# Designing a nanobody against the strand face of an ATP synthase epsilon chain

## The surface and the starting binder

This site posed a mixed chemical problem. Its strands and loops offered hydrophobic side chains (Leu11, Pro13, Phe81 and Leu83), but Lys9 and Lys79 put positive charge among them, and Gln68, Thr70 and Tyr72 added polar groups. A binder had to cover the hydrophobic part without leaving the polar and charged parts poorly matched.

The target was the epsilon chain of ATP synthase from Mycoplasmatota, a subunit of the enzyme's rotor; the sequence used may be only one domain of it.

Target sequence: MAENSYQFKILTPVGVKFNGEILRAEVRTPEGYIALMANNAPLVATAAPHVIYITHLDGRREAGIIDQATIYATRKIAKVFSLDFIWAKDVDVQAAKIAKQKLEARIKELTNHQEISAIELKLQYELLKLRESNHK

The binder was a nanobody, numbered here sequentially along the chain rather than by an antibody scheme.

Starting binder sequence: QVKLEESGGGLVQAGRSLRLSCAASEHTAFKYFSGWFRQAPGKERESVAVILGSGKGTSYADSVKGRFTISRDNAKKTLYLQMNSLKPEDTAVYYCAALVDIESFTFSWGQGTQVTVSS

Predicted starting complex, target first:
Amino acid sequence: MAENSYQFKILTPVGVKFNGEILRAEVRTPEGYIALMANNAPLVATAAPHVIYITHLDGRREAGIIDQATIYATRKIAKVFSLDFIWAKDVDVQAAKIAKQKLEARIKELTNHQEISAIELKLQYELLKLRESNHK
Amino acid sequence: QVKLEESGGGLVQAGRSLRLSCAASEHTAFKYFSGWFRQAPGKERESVAVILGSGKGTSYADSVKGRFTISRDNAKKTLYLQMNSLKPEDTAVYYCAALVDIESFTFSWGQGTQVTVSS
């Protein structure tokens, strides 16, 4: 019986961060998980920063943090083009705390709603890094 | 086939500004991901600034943060790079690129425009 796997690629401006065959990718949303795997309906979306869980062919599950991104998914392949990507295990917690504090201070100084919204998305990315680095 | 054409390069004194433009044959060229890249003599091409199709997500190389601003005008089918406080280290050929076929992950690239910053 054939394995239900598909190709998955994460690209950022500085290069390819992941390219390989996986069992599934799971996106955590406030309403629950959305799975990206074989036989998904086709999807093209622009997304805010979010946590993704990759289940590798050997069954190992790994958490990553995707920044603002464009996602392309079909039944056979998922491709993510993200402004940044980091595995949860690689997060520099102190750097993320400093970035969080700077972004929070920046928001307090701003009055333009569009500028505030842009900084809030950057803050969301740092908060996700901190949240996932506190998990095992 | 989507075509991208850069303009606005030239010779400029350190501390001054330039604005690069990238005209696209179709505004759908910027639907997913586009940006500016540069290559200095003897170095690999590097990302300078990128913008998502939504227009809200941007990212900059550390060396240009606070000095460079990427923006887009969909009506004019044009991507911009405002380069302020230029340094000799910014000397490079600057390329515009856009993800034009998301299924194959195919990028279209411009031919490049030279920026030379004199001290």

In the starting model, the binder's first loop (CDR1) placed Tyr32 against target Val44 and Thr70, and Phe33 against Phe81. Val50 and Leu52, in the second loop (CDR2), covered Pro13 and the Gln68, Ala69 and Leu83 area. The third loop (CDR3) reached Tyr72, Lys79 and Leu11.

Structures and outcomes alike were computed, not measured: every effect described below rests on a score for the interface, taken from a model that predicts structures. Whether any of these designs really binds is unknown. Each trial was compared with the current lead, the best design up to that point.

## The first loop at Val44 and Thr70

Trial 1 made the replacement Y32I in CDR1. It was expected to reduce affinity, so the starting design remained the current lead. Tyr32 had packed against target Val44 and Thr70. The model gave no reliable placement for Ile32, so the contacts do not explain the loss.

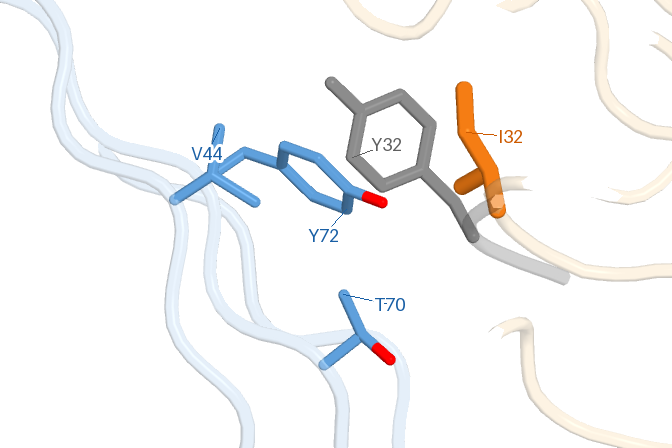
Close-up of Y32I near target Val44, Thr70 and Tyr72, with the old side chain in gray, the new one in orange and the target's residues in blue. In every panel, a dashed line is a polar contact in that particular model; the text counts only contacts that most of the models share.

## The second and third loops, from Leu83 to the lysines

Trial 2 combined L52Y + F105S, one replacement in CDR2 and one in CDR3. A large predicted loss of affinity followed, and the current lead was unchanged. Leu52 had covered target Gln68, Ala69 and Leu83, while Phe105 had lain against Leu11 and Lys79. Neither new side chain could be placed with confidence, so the model showed no cause and could not divide the loss between them.

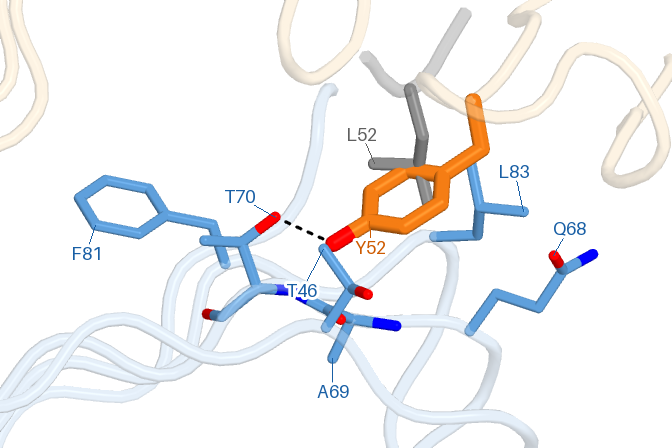
Close-up of L52Y beside target Gln68, Ala69, Phe81 and Leu83.

Trial 3 made a single replacement in CDR3, F105E. A large predicted gain in affinity made it the current lead. Phe105 had packed on target Leu11 and Lys79; Glu105 gave up Leu11 but formed salt bridges with both Lys9 and Lys79, and also touched Phe81. The binder's Leu99 and Ile102 gained contact with Phe81 as well. The likely reason is charge: a negative side chain suits a spot flanked by two lysines.

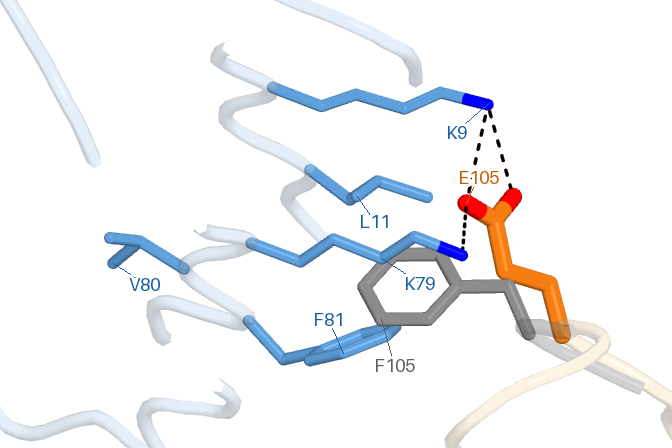
Close-up of F105E beside target Lys9, Leu11, Lys79 and Phe81.

Trial 4 combined V50S + L52Q in CDR2. Together they were expected to reduce affinity, and F105E remained the current lead. Ser50 exchanged Val50's packing on target Pro13 for a hydrogen bond to Gln68 and contact with Leu83. Gln52 hydrogen-bonded to Gln68 and to the backbone of Ala47, but lost Leu52's packing on Ala69 and Leu83. The binder also shifted on the target, and Phe33 and Ser47 both left Pro13. The new hydrogen bonds probably did not repay the hydrophobic contact given up, though the pair cannot be separated.

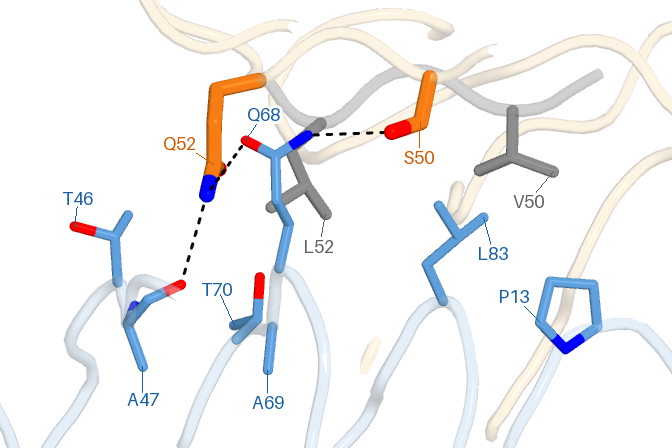
Close-up of V50S + L52Q near target Pro13, Ala47, Gln68, Ala69 and Leu83.

Trial 5 combined I102L + E105F in CDR3, the second of which restored the original phenylalanine. The prediction was a large loss of affinity, so neither replacement was carried forward. Ile102 had packed on target Val44, Tyr72 and Phe81, and Glu105 had held its salt bridges to Lys9 and Lys79. Neither new side chain had a dependable position in the model. Removing the negative charge beside the lysines is a probable contributor, but this trial alone did not isolate it.

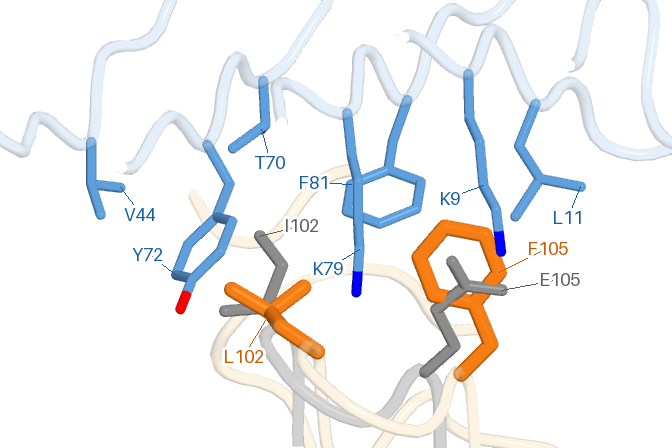
Close-up of I102L + E105F near target Lys9, Tyr72, Lys79 and Phe81.

## The third loop at Tyr72 and Phe81

Trial 6 combined I102L + F107W, again in CDR3. This pair was expected to enhance affinity, and both replacements joined F105E in the current lead. Leu102 kept Ile102's packing on target Val44, Tyr72 and Phe81, and its backbone gained a hydrogen bond to Lys79. Position 107 had no steady target contact before or after. The added hydrogen bond may have helped, but the pair was never split, so neither replacement can claim the gain. Since I102L was also part of trial 5, the result does make E105F the likelier source of that earlier loss.

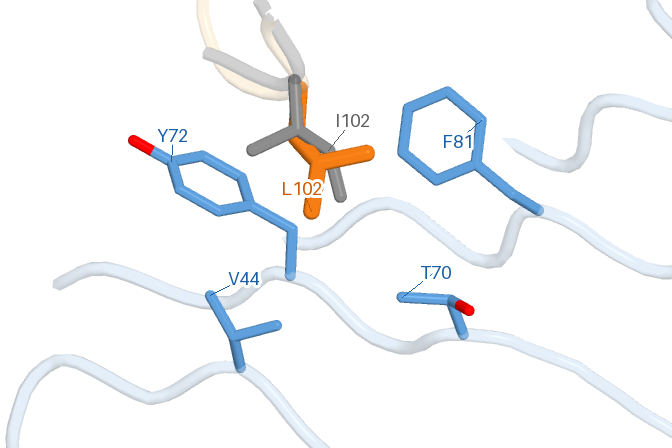
Close-up of I102L near target Val44, Thr70, Tyr72 and Phe81.

## The first and second loops, between Pro13 and Gln68

Trial 7 combined F33I in CDR1 with G57T in CDR2. A large loss of affinity was predicted, leaving the current lead in place. Phe33 had touched target Pro13, Phe81, Ser82 and Leu83, whereas Ile33 kept only Phe81. Gly57 had made only marginal contact with Gln68 and Leu83; Thr57 packed on Gln68 and hydrogen-bonded to it. That extra polar contact evidently did not rescue the design in the model.

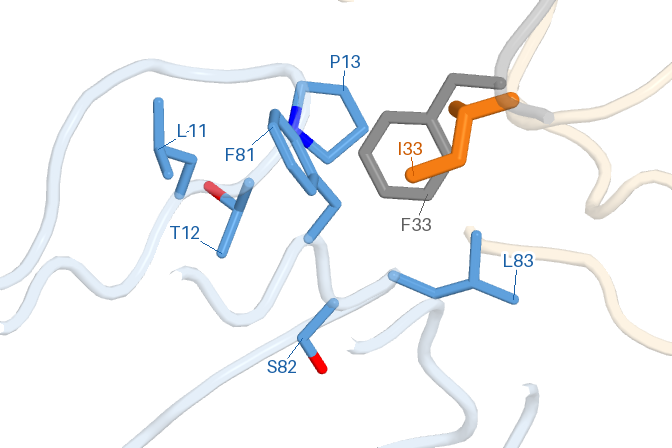
Close-up of F33I near target Pro13, Phe81, Ser82 and Leu83.

Trial 8 combined F33L + G57N at the same two positions. Affinity was again predicted to fall by a large margin, and the current lead did not change. Leu33 kept contact with target Pro13 but lost Phe81, Ser82 and Leu83. Asn57 packed on Gln68 and hydrogen-bonded to it, and Leu52 gained Ala69. The lost contacts at position 33 may have outweighed these additions, but the two replacements were not tested apart.

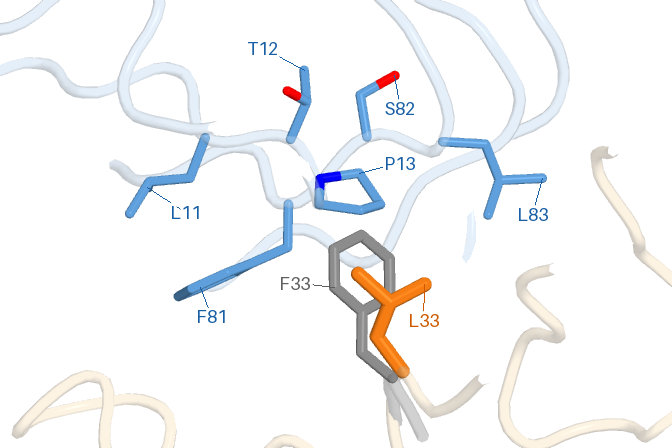
Close-up of F33L near target Pro13, Phe81, Ser82 and Leu83.

Trial 9 tested F33I alone. It was expected to reduce affinity, though less severely than the pair in trial 7, and it was not carried forward. As before, Ile33 touched only target Phe81. Glu105 also lost its packing on Lys9, which may have contributed. The comparison with trial 7 suggests that G57T had added a cost of its own, despite its hydrogen bond to Gln68.

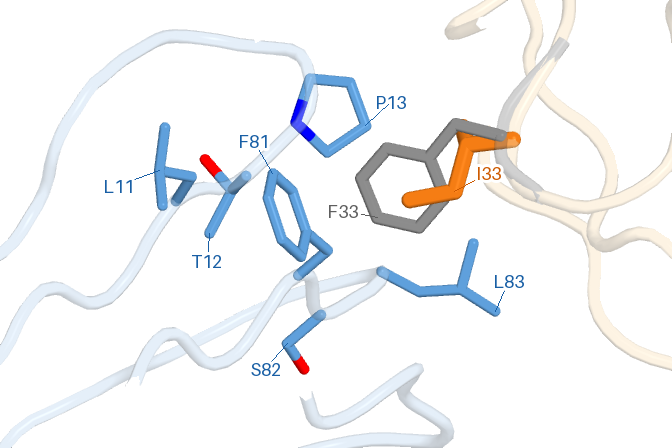
Close-up of F33I, tested alone, near target Pro13, Phe81, Ser82 and Leu83.

Trial 10 combined Y32P + F33A, neighbors in CDR1. The result was a predicted gain in affinity, and both entered the current lead. Pro32 kept the contact with target Thr70 that Tyr32 had made in that lead. Ala33 kept only Phe81, but Val50 and Leu52 now reached Phe81 too, and Leu52 gained Ala69. There were costs: Leu102 lost Val44 and its backbone hydrogen bond to Lys79, and Glu105 lost Phe81. One plausible reading is that the small alanine left room for the CDR2 side chains at Phe81. How much each replacement contributed remains unknown.

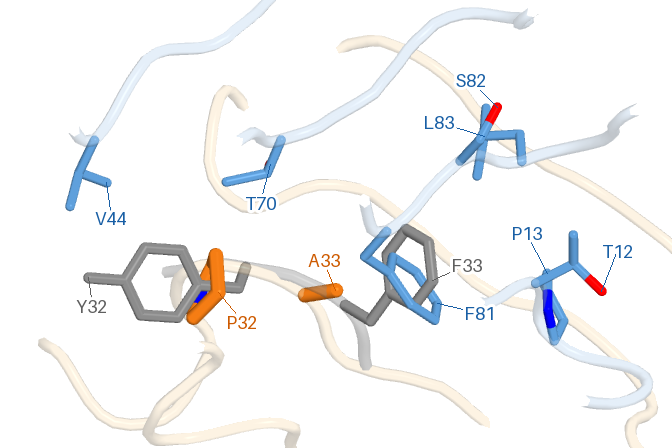
Close-up of Y32P + F33A near target Pro13, Thr70, Phe81 and Leu83.

Trial 11 combined G55S in CDR2 with S104T in CDR3. Predicted affinity stayed essentially level, and the current lead was kept. Neither position had steady contact with the target before or after, which fits the absence of a visible effect.

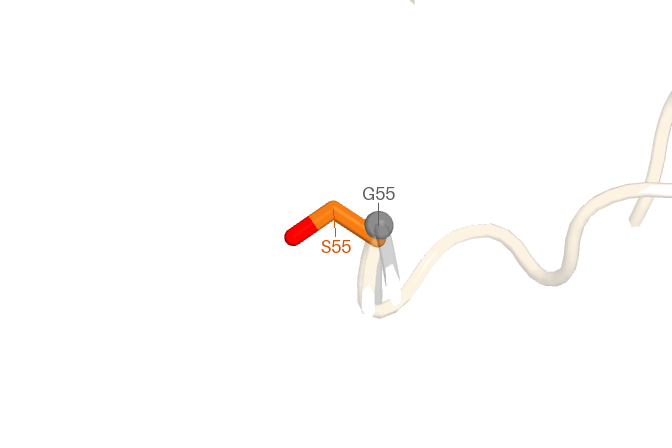
Close-up of G55S, with no target residue near enough to be drawn.

## The lysine pair and the rim of the second loop

Trial 12 made the replacement E105M in CDR3. A large predicted loss of affinity followed, so Glu105 stayed. Met105 packed on the same target residues as Glu105 (Lys9, Leu11 and Lys79) but could not form the salt bridges to the two lysines. Leu102 also lost contact with Ile71, Lys79 and Phe81. With packing at position 105 preserved, the missing charge is the most likely reason.

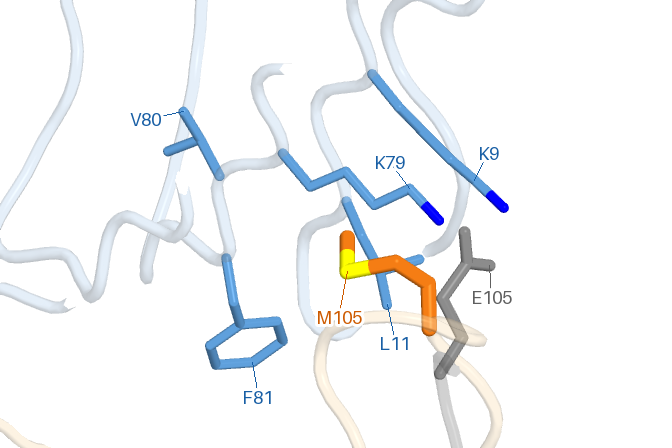
Close-up of E105M beside target Lys9, Leu11, Lys79 and Phe81.

Trial 13 combined G57D in CDR2 with L102M in CDR3. The pair was expected to reduce affinity and was not adopted. In this lead, the backbone of Gly57 hydrogen-bonded to target Gln68; Asp57 packed on Gln68 without that bond. Met102 held Tyr72, Lys79 and Phe81 but lost Thr70 and Ile71. Val50 gained Leu83. Lost contacts at either position could underlie the result.

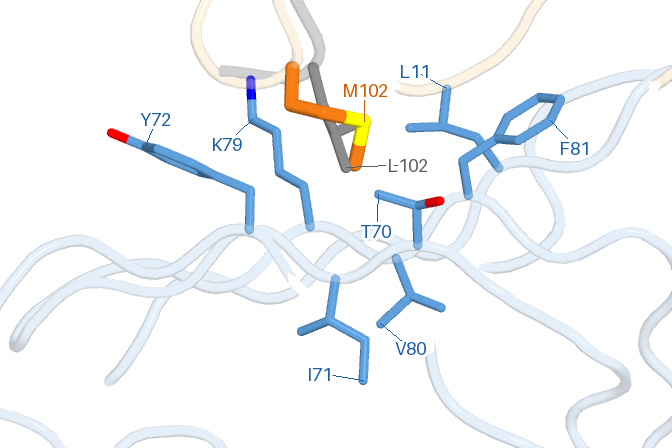
Close-up of L102M near target Thr70, Ile71, Tyr72, Lys79 and Phe81.

Trial 14 combined G57F + T58Y in CDR2. The prediction was a loss of affinity, with no change to the current lead. Phe57 packed on target Ala47, Gln68 and Leu121 but lost the glycine's backbone hydrogen bond to Gln68. Tyr58 kept the backbone hydrogen bond that Thr58 had made to Lys122, and Val50 gained Leu83. The added hydrophobic contact apparently did not make up for what was lost, although the two replacements were not separated.

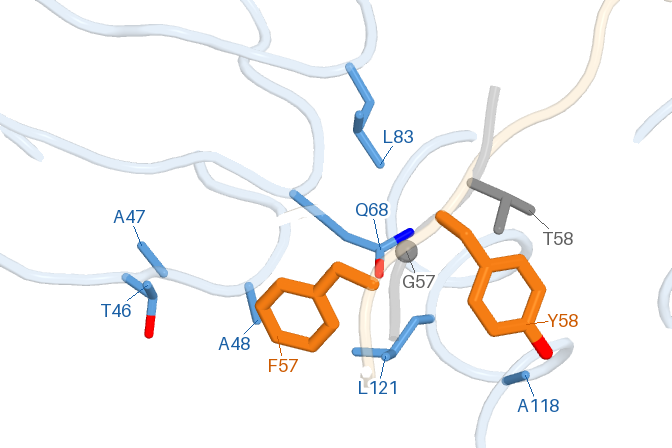
Close-up of G57F + T58Y near target Ala47, Gln68, Leu83 and Leu121.

## The first loop and the outer contacts

Trial 15 made the replacement A29S in CDR1. No real change in affinity was predicted, and the current lead stood. Neither side chain had steady contact with the target, so little effect would be expected.

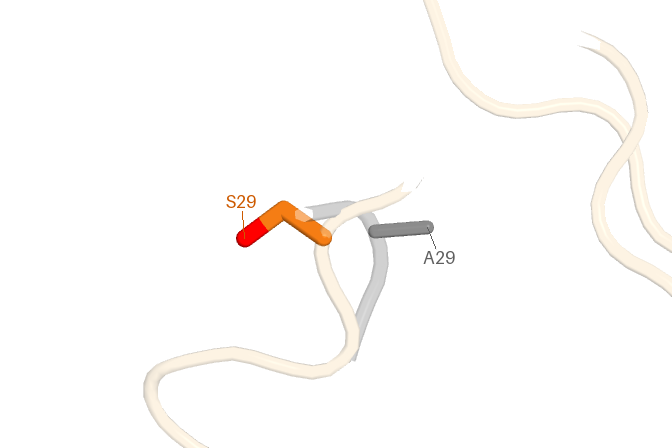
Close-up of A29S, with no target residue near enough to be drawn.

Trial 16 combined A33W in CDR1 with V50Y in CDR2. Affinity was predicted to drop by a large margin, and the pair was dropped. Trp33 packed on target Leu11, Thr12, Pro13 and Phe81, far more than Ala33 had touched. Tyr50 packed on Pro13 and hydrogen-bonded to its backbone, but lost Phe81. Elsewhere, Ser47 lost Pro13, Leu52 lost Phe81 and Leu102 lost Thr70, while Leu102's backbone regained its hydrogen bond to Lys79. The combined bulk probably disturbed neighboring contacts, but the model did not show which replacement mattered more.

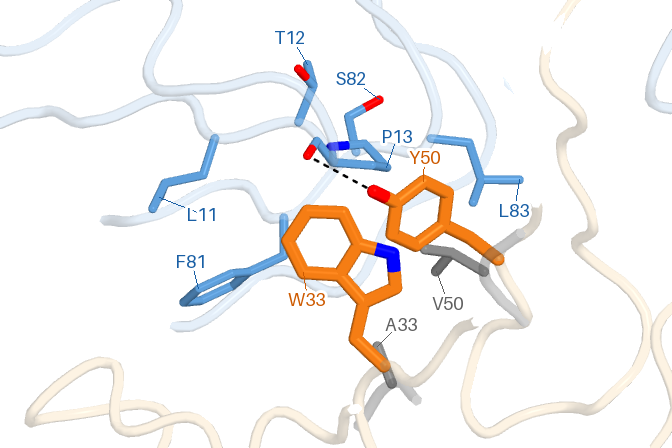
Close-up of A33W + V50Y near target Leu11, Thr12, Pro13 and Phe81.

Trial 17 combined T58I in CDR2 with E103M in CDR3. Predicted affinity was about the same, and the current lead was retained. Ile58 made only slight contact with target Leu83 and Lys122, without the earlier backbone hydrogen bond to Lys122. Met103 kept its packing on Tyr72 and its backbone hydrogen bond to Lys79, but lost Glu103's hydrogen bond to Tyr72. Those two lost bonds may have contributed little, or their effects may have been offset.

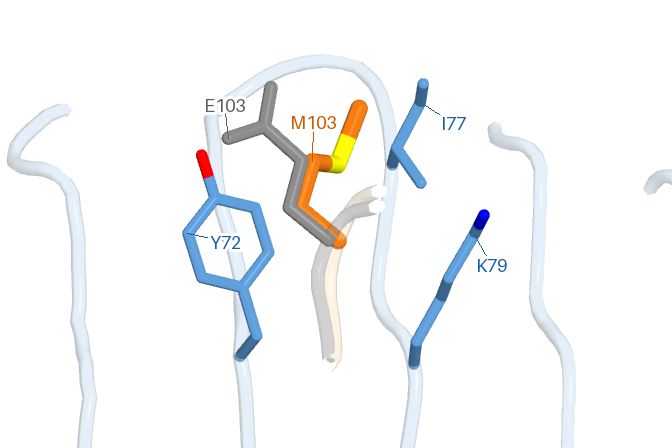
Close-up of E103M near target Tyr72, Ile77 and Lys79.

## The final design

The best design was the one set in trial 10, carrying Y32P + F33A + I102L + F105E + F107W. Its predicted gain over the starting design was large, and its modelled interface was confident.

Final binder sequence: QVKLEESGGGLVQAGRSLRLSCAASEHTAFKPASGWFRQAPGKERESVAVILGSGKGTSYADSVKGRFTISRDNAKKTLYLQMNSLKPEDTAVYYCAALVDLESETWSWGQGTQVTVSS

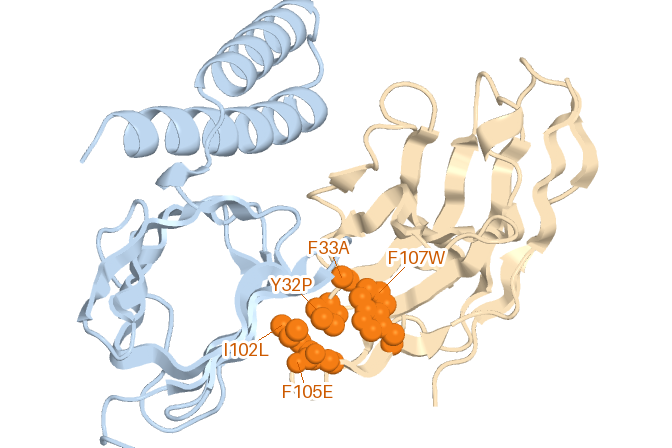
The whole final complex, with the target in pale blue, the binder in pale orange and the side chains changed from the start as orange spheres.

## What this target wants from a binder

The predictions favor, above all, a negative side chain at binder position 105, facing target Lys9 and Lys79. Glutamate brought a large predicted gain, and methionine, tested alone, brought a large loss while touching the same residues. Phenylalanine and serine also fared poorly there. Hydrophobic contact alone did not suffice at this position.

Around that charge, the predictions favor compact hydrophobic side chains. Leu102 spanned Thr70, Ile71, Tyr72, Lys79 and Phe81 in the final model, while Val50 and Leu52 covered Pro13, Phe81 and Leu83. Polar or bulkier choices at 50 and 52 appeared only in losing combinations, so the preference is reasonable but not isolated. The same caution applies to methionine at 102 and to the benefit of tryptophan at 107.

At position 33, alanine beside Pro32 was favored. Isoleucine alone reduced predicted affinity when Tyr32 was still present, and leucine and tryptophan appeared only in losing pairs. Small size may help here, but Ala33 was never tested without Pro32.

Gly57 is best left alone: threonine, asparagine, aspartate and phenylalanine all accompanied losses, even when they added contact with Gln68. Each was paired with another replacement, so this is a strong hint, not proof.

Positions 29, 55 and 104, away from the target, offered no predicted benefit, and the T58I + E103M pair made little difference. What to avoid, then, is losing the charge at 105, adding bulk at 33 and 50 together, or trading hydrophobic cover in CDR2 for a few new hydrogen bonds.